An arginine stood out in this site on pancreas/duodenum homeobox protein 1, a long, charged side chain beside a largely nonpolar patch of helices and loops. The binder was a 78-residue minibinder that lay against this patch with its second and third helices.

Target sequence: MQAVFTPEVLEQIFPPERSHDFFEALYGDADDAAFDIQMGFAGANGEKVQFQFLLVQRPGKCLACNLTYGLPAVFSRHPVINIRKIVEEVADTLDLPASRLQWKLGQTEPRSHDLHAIPLTITIQPE

Starting binder: SLKIERRVMARIRTEAEAKAKELIGVPDAEAMEALLQVMDRVLAEARVEYGLSDDEVTHLWLLGIKVIMQVIQALKNQ

Folding the sequences together gives this model.
Amino acid sequence: MQAVFTPEVLEQIFPPERSHDFFEALYGDADDAAFDIQMGFAGANGEKVQFQFLLVQRPGKCLACNLTYGLPAVFSRHPVINIRKIVEEVADTLDLPASRLQWKLGQTEPRSHDLHAIPLTITIQPE
Amino acid sequence: SLKIERRVMARIRTEAEAKAKELIGVPDAEAMEALLQVMDRVLAEARVEYGLSDDEVTHLWLLGIKVIMQVIQALKNQ
Repeated sequence: MQAVFTPEVLEQIFPPERSHDFFEALYGDADDAAFDIQMGFAGANGEKVQFQFLLVQRPGKCLACNLTYGLPAVFSRHPVINIRKIVEEVADTLDLPASRLQWKLGQTEPRSHDLHAIPLTITIQPE
Repeated sequence: SLKIERRVMARIRTEAEAKAKELIGVPDAEAMEALLQVMDRVLAEARVEYGLSDDEVTHLWLLGIKVIMQVIQALKNQ
């Protein structure tokens, strides 16, 4: 799994332009954001493939001053984040039909003062 | 139209601000979900009242999210 979900593959699935477009939609100006969003791979175990949205503090900004703990509810439904498209691209990468994949967002986890994470768990269903 | 858009956003703001008074001290995740529920109710009612298409509701949802972010930020600054 880690050899499949390389940083290059994840950047294709969730490119920097999508983070920019999300903050344009959210604030009207992406320069107002205190952090950037990247997709990361966190591991796989059995039928579960663990991804995460990494919320990376921009220089001179305050990540902890932002509402990152409220963002999972926004991400789950926001058309620019577009979880459905992410899941479809993960399915293509695994050579599986997207109908076998279920997804769940977790609550925001503070990893450090300049890095928060929103877990994205993808579960591969049996036939 | 701009008139419907302004009316719906004003209603979202009014009802979200009223709900926010009940959310003082509530963790951000729960507060956000509660405010999103307020917005969803307003948009469901507006969809029926104004005969909105799915695309029009999506557009209003995006504008409403900006309003909700302003409301929850003001709540957290108290």

Every structure and outcome here came from computation, not from experiment. Each step made replacements in the template, meaning the best design up to that point, and was judged against it.

With M69F/I72A, both in helix 3, the binder was predicted to grip the target better. M69 had touched target L26, whereas the phenyl ring also reached L67, L71 and V74, and A72 still met L67. Binder Q73 and K76 gained hydrogen bonds to the target backbone. Fuller hydrophobic packing may have helped, though neither replacement was tested alone. This became the template.

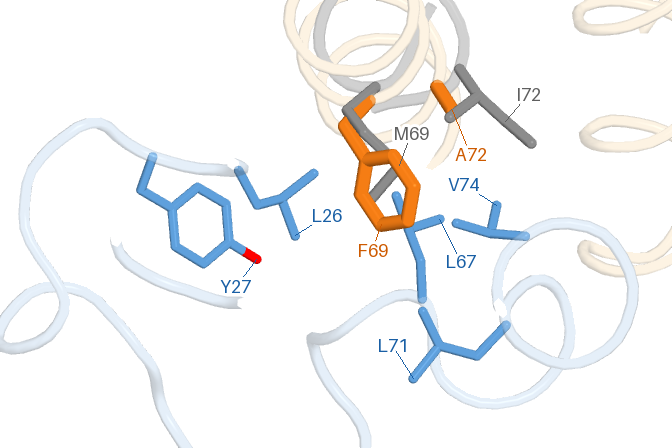
M69F/I72A near target L26, Y27, L67, L71 and V74, with old side chains gray, new ones orange and target residues blue. In every panel, a dashed line is a polar contact in that particular model; a bond that most other predictions lack is treated as absent in the text.

Bearing D40Q/L62H/K76E, the binder was modelled to bind far less strongly. In helix 2, the salt bridge from D40 to target R77 became a neutral hydrogen bond. In helix 3, H62 stayed on target P79, but E76 lost the lysine's bond to the backbone of target A64, as expected of a carboxylate with no hydrogen to donate.

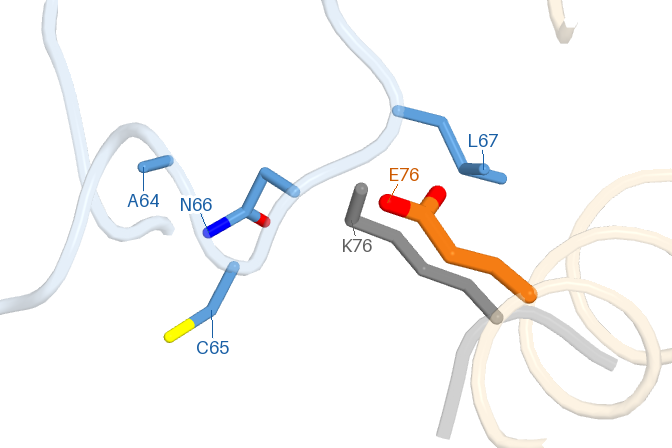
K76E beside target A64, C65, N66 and L67.

Variant L62T behaved in the calculation as the template's equal and was not kept. Threonine only grazed target H78 and P79, while binder W61 picked up P79, suggesting that the leucine's contact there was dispensable.

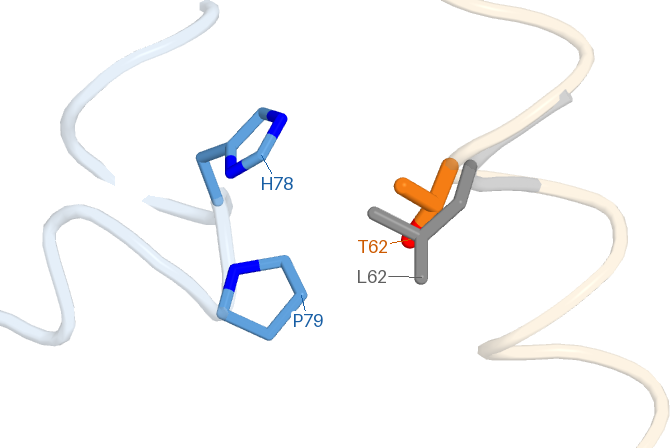
L62T with target H78 and P79.

Versus the template, W61E/F69L/K76N was predicted to be much the weaker binder. E61 traded packing against target R77 and H78 for a salt bridge to R77. L69 retained only target L26, and N76 lost the backbone bond to target A64. The new ion pair apparently could not offset the combined losses.

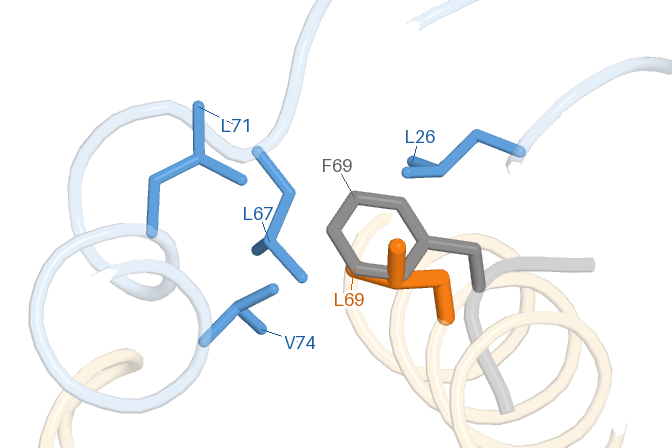
F69L among target L26, L67, L71 and V74.

With D28E, in helix 2, the modelled grip improved. Aspartate had hardly reached the target. Glutamate, one methylene longer, lay against target L67 and Y69 and hydrogen-bonded to the backbone of T68, Y69 and G70, so reach was the likely advantage. Binder E33 also gained a salt bridge to target R77, and L36 spread onto V74 and R77. E28 entered the template.

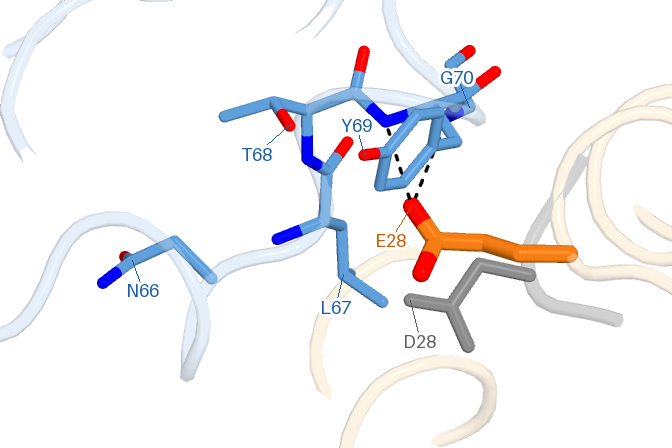
D28E alongside target N66 through G70.

Carrying K76H, the binder was expected to bind less strongly. Histidine kept target L67 but gave up C65 and the backbone bond to A64. This loop seemed to prefer the long, flexible donor that lysine offered, and K76 stayed.

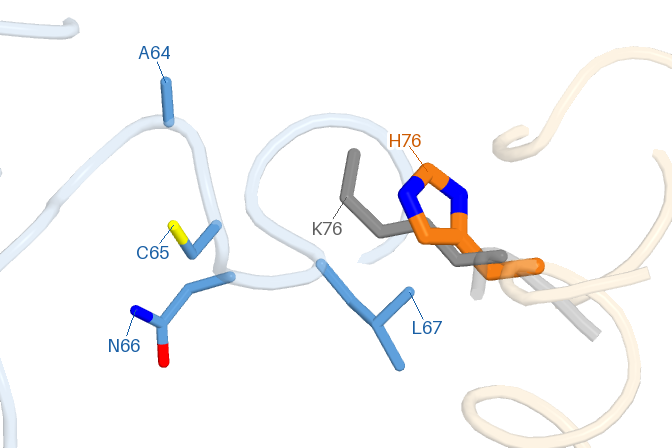
K76H beside target A64, C65, N66 and L67.

Variant A29L was computed to be equivalent to the template. Leucine extended from helix 2 onto target G70, P72 and A73, but binder E33 and L36 both let go of R77. Gains and losses may have cancelled, and alanine was retained.

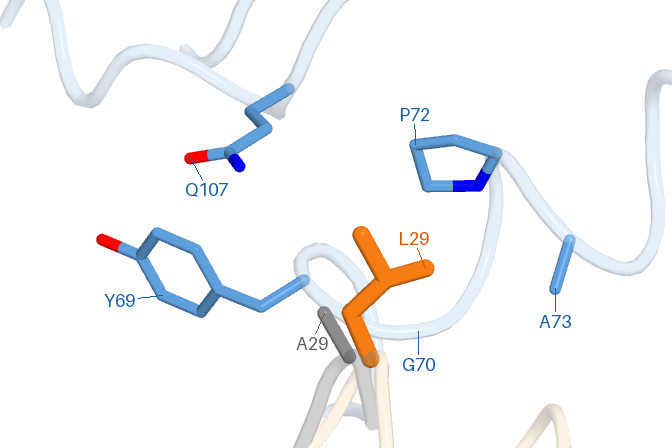
A29L near target Y69, G70, P72 and A73.

Against the template, L36S was the weaker binder in the prediction. Leucine had covered target A73, V74 and R77, whereas the small, polar serine made no lasting contact, and binder E33 lost its salt bridge too. This face of the target helix probably needed nonpolar cover.

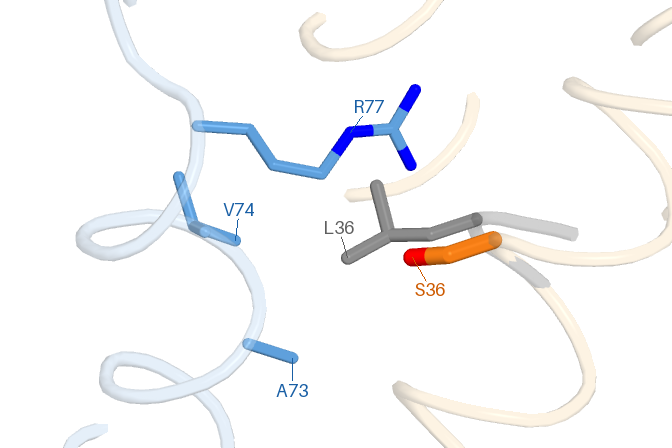
L36S opposite target A73, V74 and R77.

With L36F/W61Y/K76D, the predicted grip was far worse. F36 kept the leucine's partners, but Y61 lost target H78 and D76 lost the backbone bond to A64. Binder M32 also slipped off target V74. Removing the lysine plausibly contributed, given K76H, although the aromatic replacements may have shared the cost.

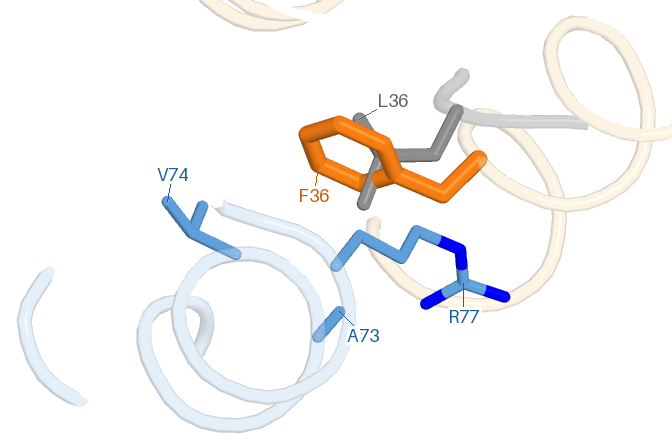
L36F opposite target A73, V74 and R77.

Bearing E28D/A29S/L62M, the binder was computed to bind less strongly. Shortening residue 28 gave up its packing and its backbone bonds to target T68, Y69 and G70, reversing the earlier gain. S29 remained at the fringe, and the contact that M62 added with target H78 apparently did not compensate.

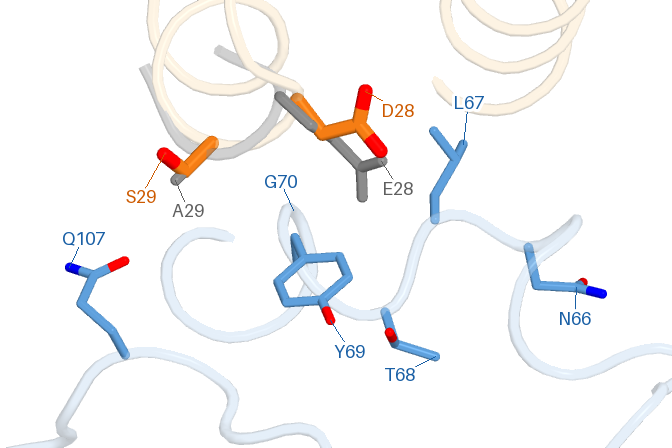
E28D/A29S near target N66 through G70 and Q107.

Variant E28M matched the template in predicted binding. Methionine made none of the backbone hydrogen bonds, yet still rested on target L67 and Y69. That suggested a side chain long enough to pack there mattered more than its charge. The template kept E28.

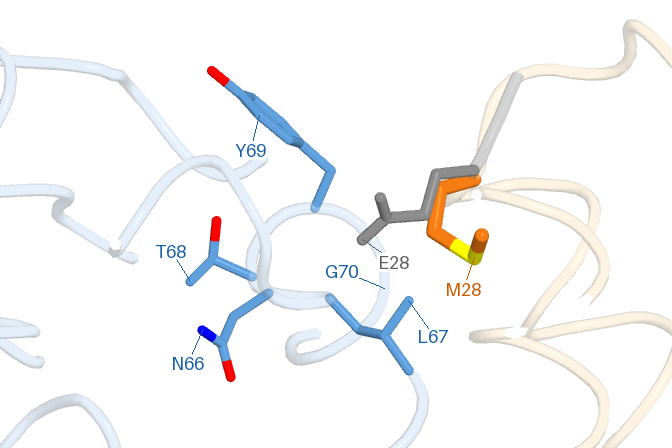
E28M alongside target N66 through G70.

Compared with the template, R7K/L36I/F69M was predicted to be an equally good binder, and was not adopted. Residue 7, in helix 1, had no stable target contact either way. I36 held only target A73 and M69 only L26 and L67, while binder L62 gained H78. The contacts did not explain why thinner packing cost so little, and the result cautioned against crediting F69 alone for the first step.

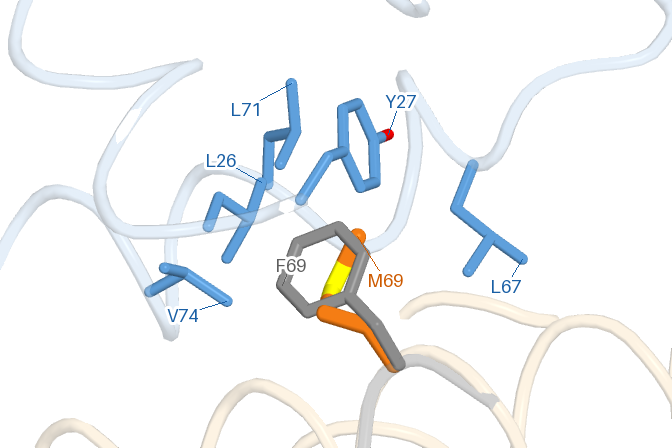
F69M among target L26, Y27, L67, L71 and V74.

With M32Y/L62T, the binder was modelled to grip far worse. L62T had been neutral on an earlier template, so suspicion fell on residue 32 in helix 2. Tyrosine touched target G70 and V74 just as methionine had, but binder L36 lost V74 and R77, and E33 lost its salt bridge. The rigid ring may have fitted poorly where methionine could bend.

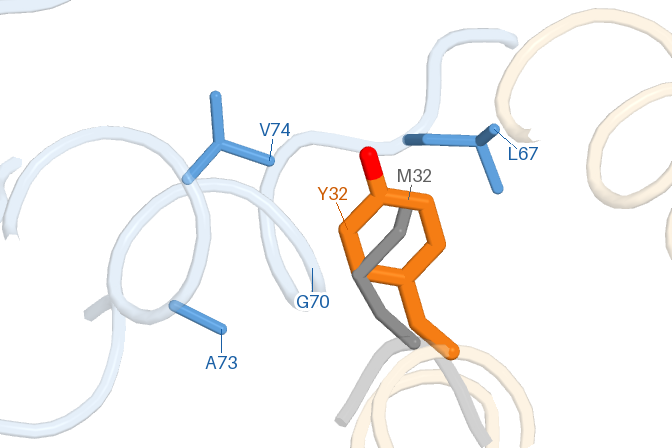
M32Y facing target L67, G70, A73 and V74.

Carrying E28I/A29Y/L36Y, the binder was expected to bind much less strongly. I28 kept the packing without the backbone bonds, much as the tolerated methionine had. Y29 met target Y69 and Q107, while Y36 bonded to the G70 backbone and left R77. Two added rings may have crowded helix 2, but their effects could not be separated from that of I28.

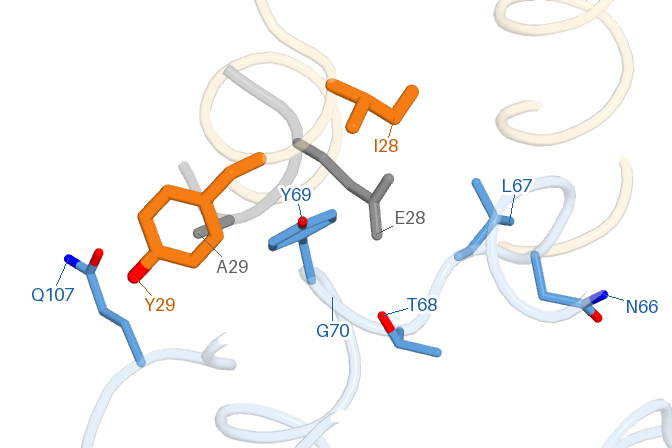
E28I/A29Y near target L67, Y69, G70 and Q107.

Variant L36F/I65T behaved as a compromised binder in the model. F36 held only target V74, losing A73 and R77. In helix 3, I65 had also leaned on V74, which the smaller, more polar threonine scarcely reached, and binder M32 lost it as well. Disturbed packing around that valine was a plausible cause.

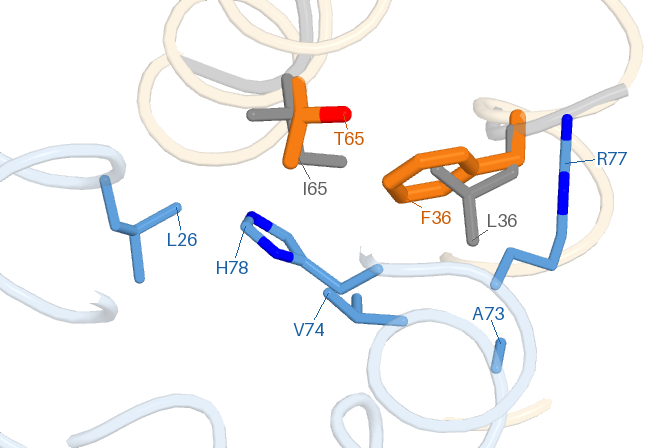
L36F/I65T with target L26, A73, V74, R77 and H78.

Versus the template, A29L/E33S/L62F was predicted to be weaker. L29 again reached target G70, P72 and A73, and F62 spread over A25, H78, P79 and V80. However, S33 could not form the salt bridge to R77. That bridge had also vanished with A29L alone at no cost, so the contacts left the decline unexplained.

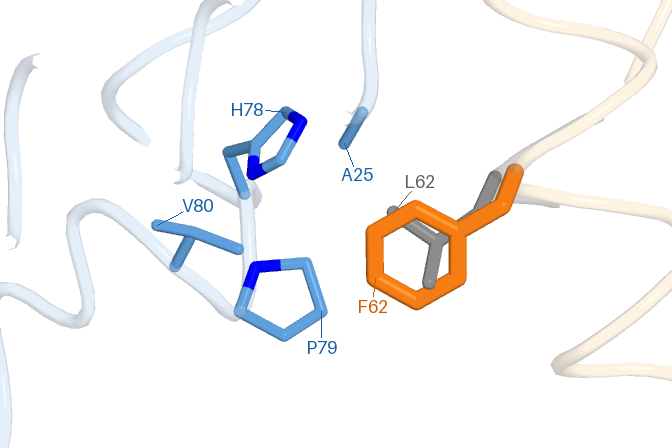
L62F against target A25, H78, P79 and V80.

With W61T/L62A/Q73M, all in helix 3, the computed grip was better. T61 largely surrendered the tryptophan's contacts with target R77, H78 and P79, while A62 still touched P79. Binder I65 now met R77 and H78, and T58 met P79, as though less bulk let the helix settle differently. M73 kept target L67 but lost the backbone bond to C65. No single replacement could take the credit, and all three entered the template.

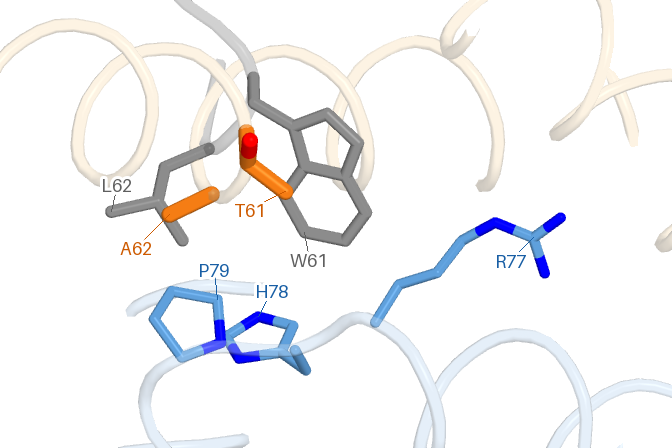
W61T/L62A beside target R77, H78 and P79.

Bearing M32R/F69Q/A72L, the binder was predicted to bind far less strongly, and it could not be placed reliably on the target. In the template, M32 had covered target L67, G70 and V74, F69 had covered L26, Y27 and L67, and A72 had only brushed L67. Putting charged and polar groups into that hydrophobic patch was the likely problem.

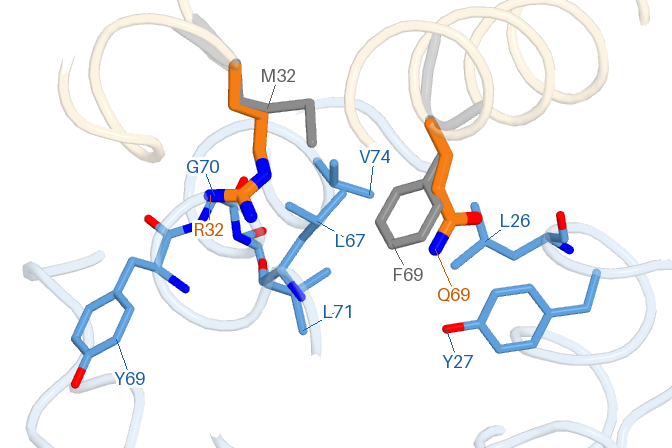
F69Q/M32R laid onto the earlier design's pose, near target L26, Y27, L67, G70 and V74.

The best design overall therefore carried D28E/W61T/L62A/M69F/I72A/Q73M. It ranked far above the start in predicted binding, with a confidently modelled interface.

Its sequence: SLKIERRVMARIRTEAEAKAKELIGVPEAEAMEALLQVMDRVLAEARVEYGLSDDEVTHLTALGIKVIFQVAMALKNQ

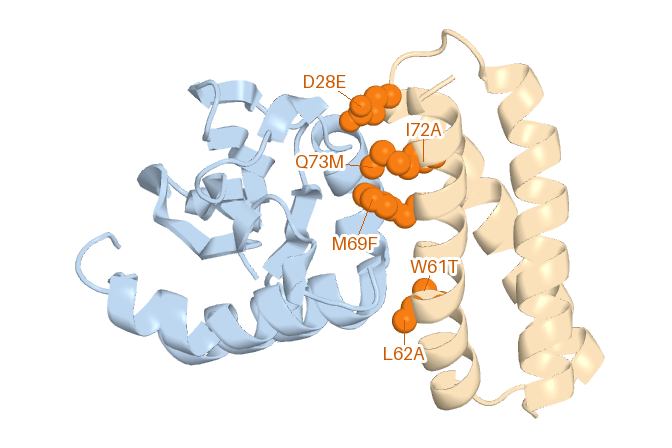
The whole final complex, with the target pale blue, the binder pale orange and side chains that differ from the start as orange spheres.

Taken together, the predictions favored a nonpolar center, with binder M32, L36, I65, F69 and M73 covering target L26, Y27, L67, G70, A73 and V74. Isoleucine at 36 and methionine at 69 were tolerated together. At one edge they favored lysine at binder position 76, donating to the backbone of target A64 through N66, and glutamate or methionine at 28, long enough to reach L67 and Y69. At the other, binder E33 and D40 paired with target R77, though neither was tested alone, and small residues at 61 and 62 did well alongside M73. The predictions disfavored aspartate at 28, serine at 36 and the loss of K76. Aromatic rings at 32 or 36, and polar groups at 32, 65 or 69, appeared only in combinations that fared worse.